Mutating a minibinder against a Rothia DUF6318 protein

The starting design is a helical minibinder of 78 residues with no reliably predicted way of sitting on its target, a DUF6318 domain-containing protein from Rothia. All structures and outcomes here are computed, and none is measured in a laboratory.

Target sequence, possibly one domain of the protein: MKLESYDTSAGTYSPATRTQPAKNVPKPIKPKNMNENSEEGFYSSLAFMAASMQYLMTTGDSQYTEQVKLHPEEKKNYDIMVEQYSVLQTGEVWFEDPKYVITLETSSSNKSGKYYLWPATITVAVGTYLVAAGQVRDMPANERKTSSKVVMRGEYTGGVWELAGIQALSSTVKP

Starting design: MSEEEERRERRRRMLERMLERMEEKLESFKERRSSGSSSDDAAEDEAEELAELLVLRYRFQQALFREEDDEEEEERRR

Modelled complex:
Amino acid sequence: MKLESYDTSAGTYSPATRTQPAKNVPKPIKPKNMNENSEEGFYSSLAFMAASMQYLMTTGDSQYTEQVKLHPEEKKNYDIMVEQYSVLQTGEVWFEDPKYVITLETSSSNKSGKYYLWPATITVAVGTYLVAAGQVRDMPANERKTSSKVVMRGEYTGGVWELAGIQALSSTVKP
Amino acid sequence: MSEEEERRERRRRMLERMLERMEEKLESFKERRSSGSSSDDAAEDEAEELAELLVLRYRFQQALFREEDDEEEEERRR
């Protein structure tokens, strides 16, 4: 899935190198339909979440992920993650090329009671190296990307989508 | 306890230990920076701690996701 708009007004994006962290990272823009009570609104909320997670992994800045409503238990784990990624804000540690991609496995979501369920795969990649305090460390080729099967769950309440990811390790989640 | 429940509990405990380990590394990093150590060994130790923290965080991204509970399974079936 793909977010349609980014704010690049801060300057020309400079990808990370072995000696410099990324600069002027494109800032995700909330889609106008993100808060619509529709499948398209659910899709747009997921796209904004993925782009905001990638921004967090690139910069350590949580301001866009904070604009996403998460299930309360996931919010607890999210807050821990934000603190951990905040070390990137020192400019002393970074991944080469973080990617956070949600791939929807079906063309539409399925309504299940008050929930909408969308089977997905979340792929997280970091590039070929990371830098920490001036030291370049190679990522082994087989550790540069991870994928997880997840059911993306949405509940429309209070004018916004509350999002959750349910681990699909069991066979209980049906398309 | 069923076999499935035992697997869920083992996974939960593993994720909790991983999260605790990452918090310990972050606190160690903060303490080293506040101490103002400037030796070459201290700088290399800091780099190793930062790299390990981020690699652990990256490898266990799934710690954000939880298993479906009974209430959610019941709602999905409705």

Each design is made from, and compared with, the best one so far, called the reference.

1. Problem: Does the binder attach better after R57L, in its second helix? Solution: Yes, it is predicted to attach better. With Arg57 the binder has no dependable placement, whereas Leu57 rests against the target's Met81, Gln84 and Tyr85. This uncharged stretch of target helix probably suits a compact hydrophobic side chain better than a long, charged one. This design becomes the reference.

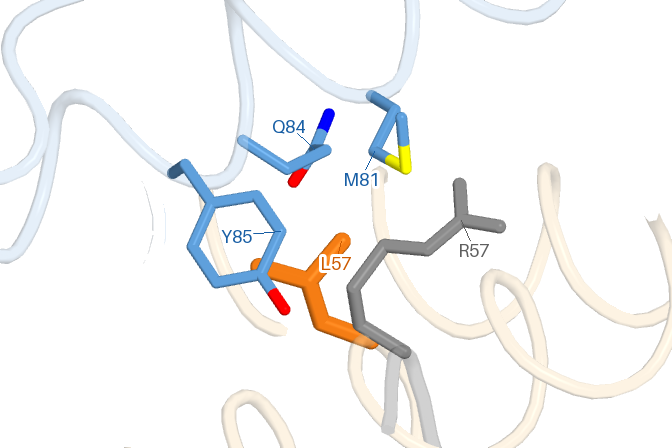
R57L beside target Met81, Gln84 and Tyr85, with the old side chain gray, the new one orange and target residues blue. Throughout, dashed lines are the polar contacts of just the one model drawn; a bond that most other predictions lack is treated as absent in the text.

2. Problem: What is the effect of E23K, in the first helix? Solution: Neutral, with predicted binding essentially unaltered. Glutamate and lysine both merely graze the target's Gln84, which may be why reversing the charge matters so little. The reference keeps Glu23.

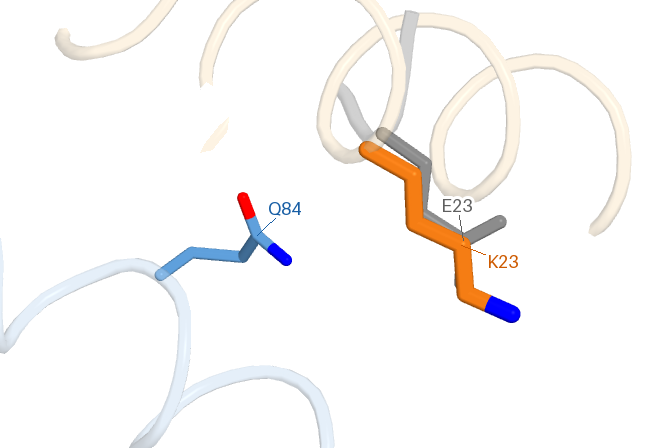
E23K beside target Gln84.

3. Problem: How does R66I, in a binder loop, change binding? Solution: It leaves modelled binding about as it is. Arg66 makes a backbone hydrogen bond to the target's Gln167. Ile66 lies against target His71, Glu74 and Ile166 and bonds backbone to backbone with Gly165 and Gln167. Elsewhere, binder Leu57 loses target Met81, possibly offsetting the gains. The mutation is dropped.

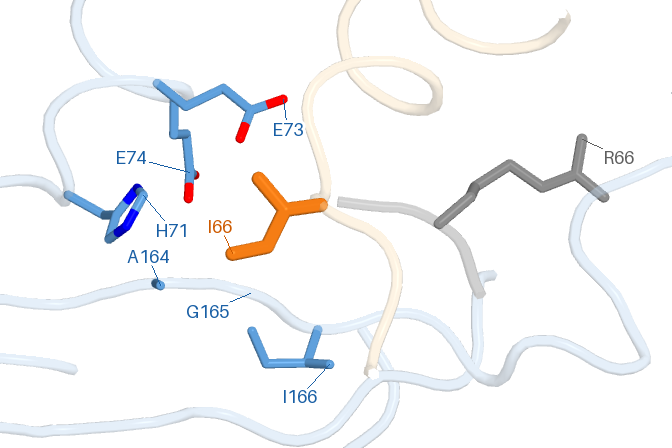
R66I near target His71, Glu74, Gly165 and Ile166, with the old binder overlaid on the new pose.

4. Problem: Is the design with R11G, in the first helix, predicted to be the better binder? Solution: No, it is predicted to be comparable. Arg11 hydrogen-bonds to target Gln167, while glycine makes no lasting contact. Binder Tyr58 also moves its hydrogen bonding from the backbone of target Val124 to those of Arg144 and Lys145. The Arg11 bond seems dispensable, but the reference stands.

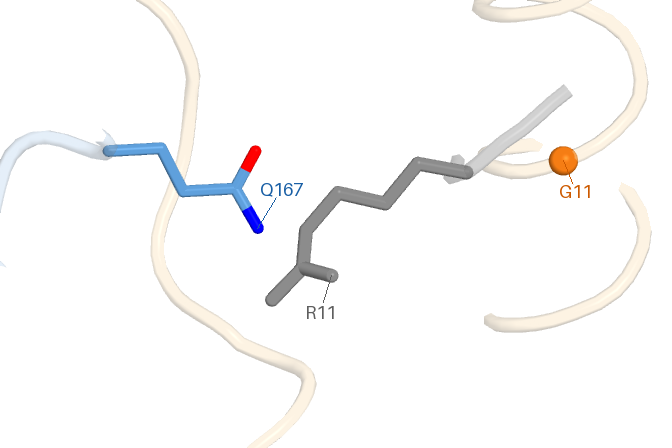
R11G beside target Gln167.

5. Problem: Does A47W+L54M, in the second helix, give the target a stronger partner? Solution: No, a weaker one is predicted. In the reference, Ala47 touches target Gln135, and Leu54 nestles among target Val93, Trp94, Phe95 and Leu130. The mutated binder cannot be placed reliably. Tryptophan may be too bulky, or methionine may fit the hydrophobic patch less well, but the two effects cannot be separated. Neither mutation is kept.

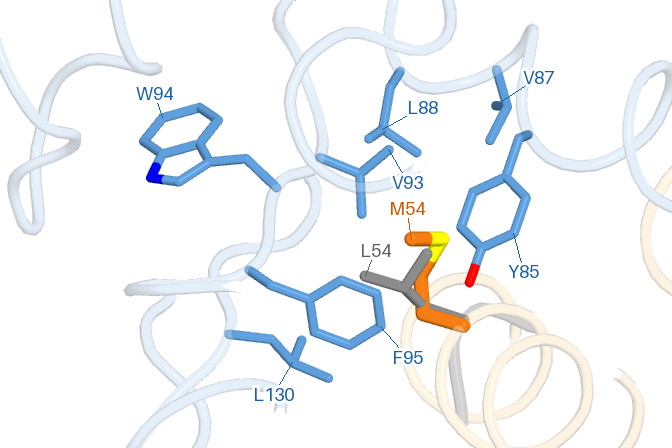
L54M among target residues including Val93, Trp94, Phe95 and Leu130.

6. Problem: Does the binder attach better after L64M+F65M, at the end of the second helix? Solution: Yes, the computed attachment is better. Met64 keeps leucine's contact with target Asn77 and adds Tyr78. Met65 lies on target Ile122 as phenylalanine does, though the backbone hydrogen bond to Gln167 goes. Binder Leu53 and Tyr58 also gain target Val87 and Met139, respectively. Flexible methionines may mould to this surface more easily, although neither can be credited alone. Both enter the reference.

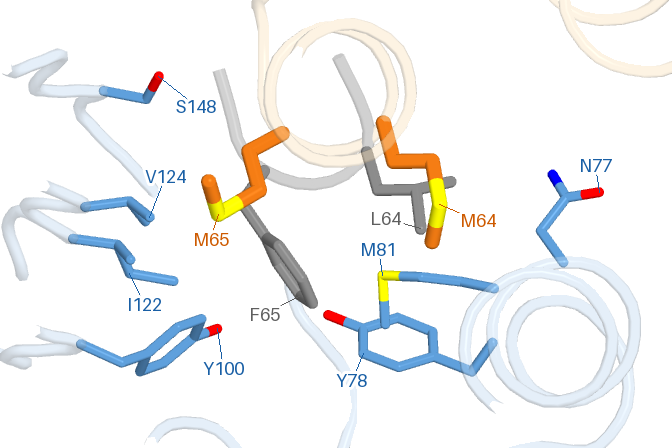
L64M+F65M near target Asn77, Tyr78, Met81, Ile122 and Val124.

7. Problem: What is the effect of F29W, in the first helix? Solution: Favourable, as predicted binding improves. Phe29 only brushes the target's Val87 and Thr90, while Trp29 settles against both. The larger ring plausibly spans a gap that phenylalanine leaves open. Trp29 is carried forward.

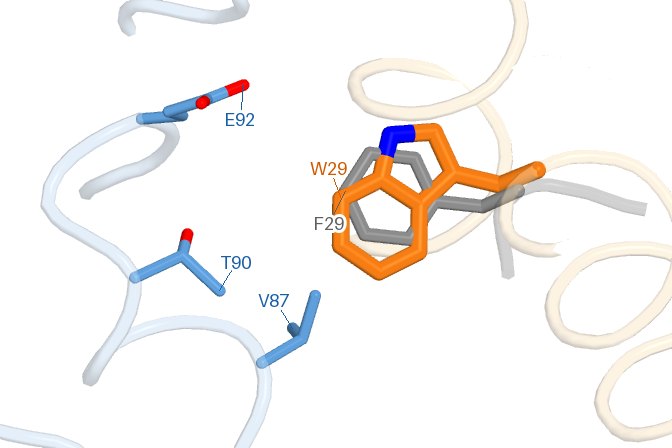
F29W beside target Val87, Thr90 and Glu92.

8. Problem: How does A51M, in the second helix, change binding? Solution: It severely erodes modelled binding. Ala51 sits just within reach of target Leu130, Ala132 and Arg137. Met51 presses on Leu130 and Arg137, and binder Gln61 loses target Met57. The space probably accommodates only a small side chain, so extra bulk may disturb the seating of the helix. Ala51 stays.

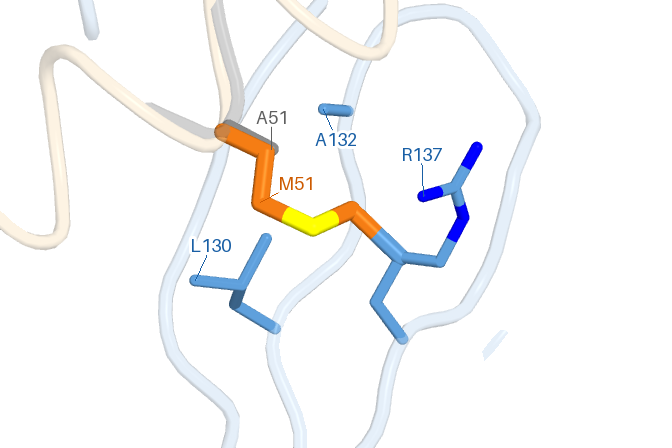
A51M beside target Leu130, Ala132 and Arg137.

9. Problem: Is the design with L53Y+Q61N, in the second helix, predicted to be the better binder? Solution: No, it is predicted to be far worse. Tyr53 retains leucine's contact with target Val87 and adds hydrogen bonds to Gln84. The shorter Asn61 still reaches target Met81, but lacks glutamine's contact with Met57 and its hydrogen bond to Tyr85. Binder Trp29 also leaves target Val87 and Thr90. Lost reach at 61, added bulk at 53, or both could be responsible. The reference is unchanged.

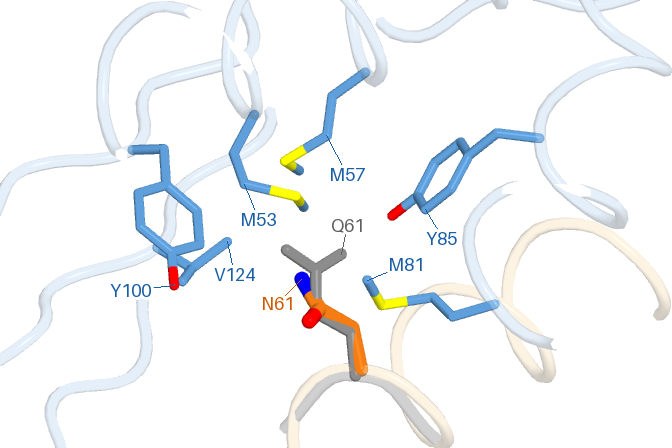
Q61N among target residues including Met57, Met81 and Tyr85.

10. Problem: Does L54I+R66M, in the second helix and the loop after it, give the target a stronger partner? Solution: No, a roughly equivalent one is predicted. Ile54 keeps leucine's contacts with target Val93, Phe95 and Leu130, trading Trp94 for Tyr85 and Leu88. Met66 only skims target Gln167, without the earlier backbone hydrogen bond. The patch around position 54 appears to tolerate either branched hydrophobic residue. Neither mutation is adopted.

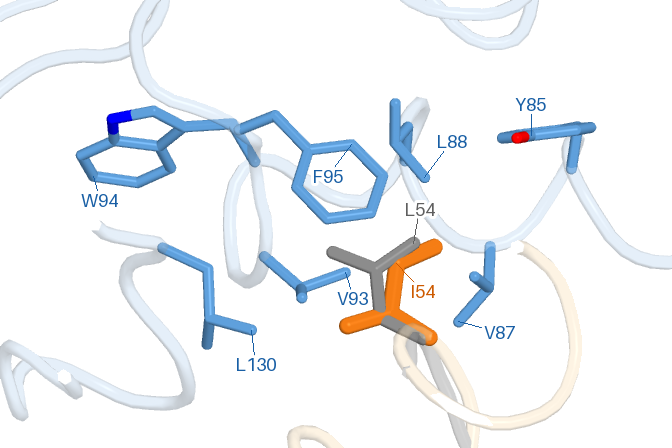
L54I among target Tyr85, Leu88, Val93, Trp94, Phe95 and Leu130.

11. Problem: Does the binder attach better after L15F, in the first helix? Solution: Yes, it is expected to attach better. Leu15 hardly reaches target Asn77, whereas Phe15 lies against it, perhaps because the ring offers a longer, flatter surface. Binder Phe60 gains target Ile80 and binder Met64 gains target Met81, although Trp29 slips off target Val87. This design becomes the reference.

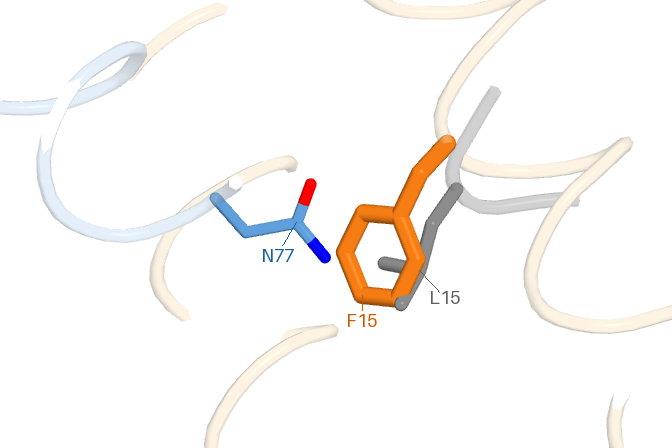
L15F beside target Asn77.

12. Problem: What is the effect of R33K, in the first helix? Solution: Strongly unfavourable, as predicted binding suffers greatly. Arg33 has only glancing contact with target Thr90 and Glu92, while Lys33 forms a salt bridge with Glu92. Binder Trp29 regains target Val87, but binder Leu50 and Phe60 lose target Glu92 and Ile80, respectively. These changes do not readily explain so large a drop. Arg33 stays.

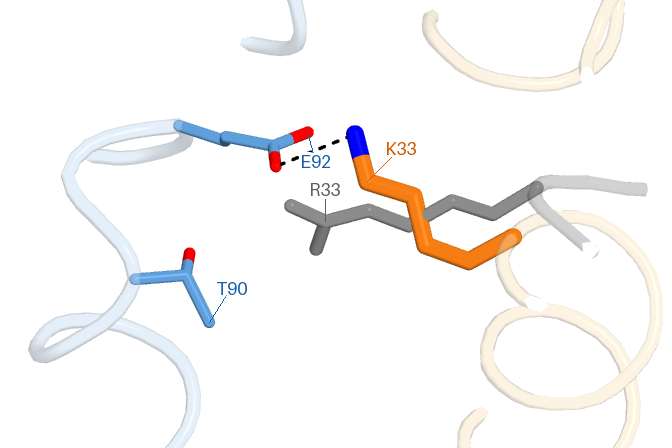
R33K beside target Thr90 and Glu92.

13. Problem: How does A47L, in the second helix, change binding? Solution: It sharply erodes predicted binding. Ala47 rests on target Gln135, but Leu47 meets Glu92, Val93 and Ala133 as the binder shifts position. Binder Phe15 loses target Asn77, and binder Glu27 comes close to the similarly charged target Glu83. Leucine seems too large for the original arrangement and is not kept.

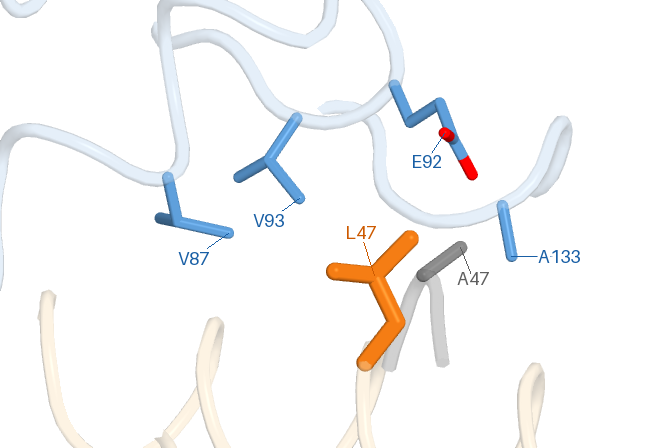
A47L near target Val87, Glu92, Val93 and Ala133, with the old binder overlaid on the new pose.

14. Problem: Is the design with A47S+Q62E, in the second helix, predicted to be the better binder? Solution: No, it is predicted to be much worse. Ser47 keeps alanine's contact with target Gln135 and hydrogen-bonds to Arg137 and the backbone of Ala132. Glu62 bonds to target Ser148, whereas Gln62 bonds to Thr146. Meanwhile, binder Leu50, Leu54 and Tyr58 lose target Glu92, Leu130 and Met139, respectively. The new bonds may not repay the lost packing and the cost of stripping water from polar groups, though neither mutation can be blamed alone. Both are dropped.

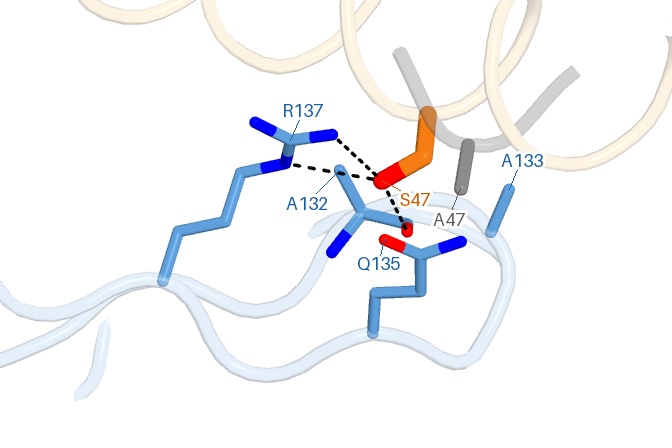
A47S beside target Ala132, Ala133, Gln135 and Arg137.

15. Problem: Does A51V, in the second helix, give the target a stronger partner? Solution: No, a far weaker one is predicted. Like methionine, valine bears on target Leu130 and Arg137, which alanine scarcely meets. Binder Leu50, Leu54 and Tyr58 lose target Glu92, Trp94 and Phe95, respectively, despite some gains elsewhere. Even a modest increase in size seems to unsettle the neighbouring packing. The reference keeps Ala51.

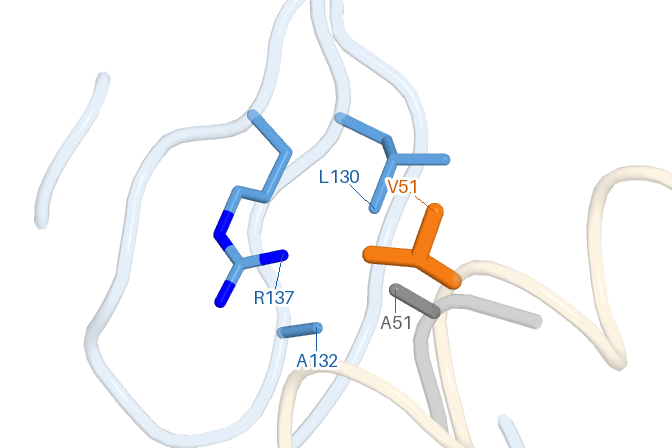
A51V beside target Leu130, Ala132 and Arg137.

16. Problem: Does the binder attach better after Q61M, in the second helix? Solution: No, it is predicted to attach far less well. Gln61 fits against target Met57, Met81 and Tyr85 and hydrogen-bonds to Tyr85. Met61 keeps those neighbours and adds target Met53, Tyr100 and Val124, but loses the bond. Binder Leu57 gains a backbone hydrogen bond to Tyr85 while losing Met81. This largely hydrophobic pocket apparently favours a well-placed polar side chain over extra packing. Gln61 stays.

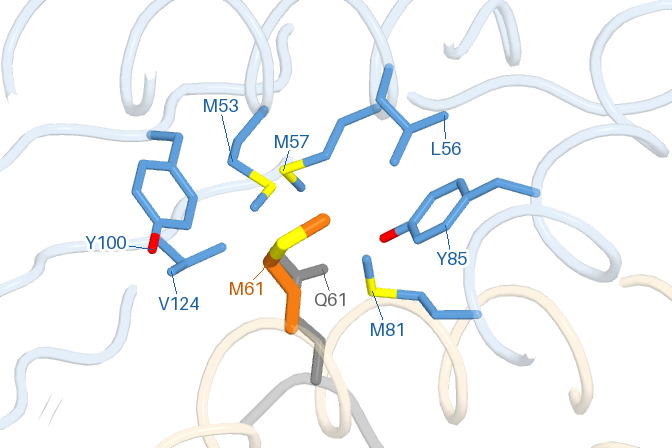
Q61M among target Met53, Met57, Met81, Tyr85, Tyr100 and Val124.

The best design overall is design 11, carrying L15F+F29W+R57L+L64M+F65M. It is predicted to bind far better than the starting design, with a confidently modelled interface.

Final sequence: MSEEEERRERRRRMFERMLERMEEKLESWKERRSSGSSSDDAAEDEAEELAELLVLLYRFQQAMMREEDDEEEEERRR

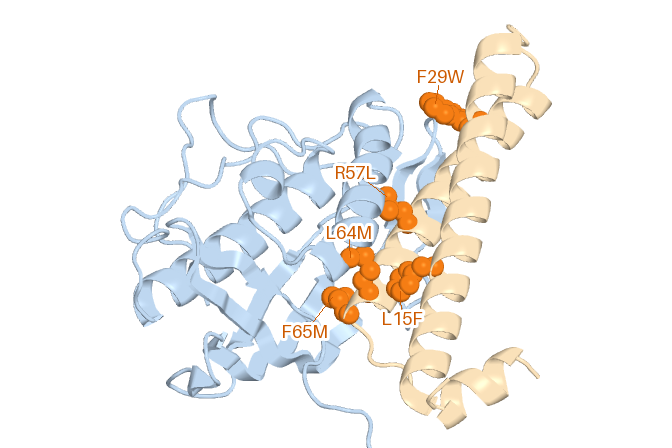
The final complex, with the target pale blue, the binder pale orange and side chains that differ from the start as orange spheres.

What does this target want from a binder? The predictions favour a mostly hydrophobic face on the second helix. Leu57 lies on target Met81, Gln84 and Tyr85, Leu50 and Leu54 cover the region around target Val93, and Phe60, Met64 and Met65 extend the packing across target Asn77, Ile80 and Ile122. From the first helix, the aromatic Phe15 and Trp29 reach target Asn77 and Thr90.

Among polar contacts, the predictions most clearly favour glutamine at 61, hydrogen-bonded to target Tyr85. The final model also has binder Tyr58 against target Phe95 and Met139, binder Arg59 in a salt bridge with target Glu143, and binder Gln62 bonded to target Thr146, though none of these is tested alone. Binder positions 11, 23 and 66 tolerate the substitutions tried.

The predictions argue against enlarging Ala47 or Ala51, placing arginine at 57, or exchanging Arg33 for lysine. A new contact at the mutated position is not enough, since several designs gain one, lose packing elsewhere and are predicted to bind far worse.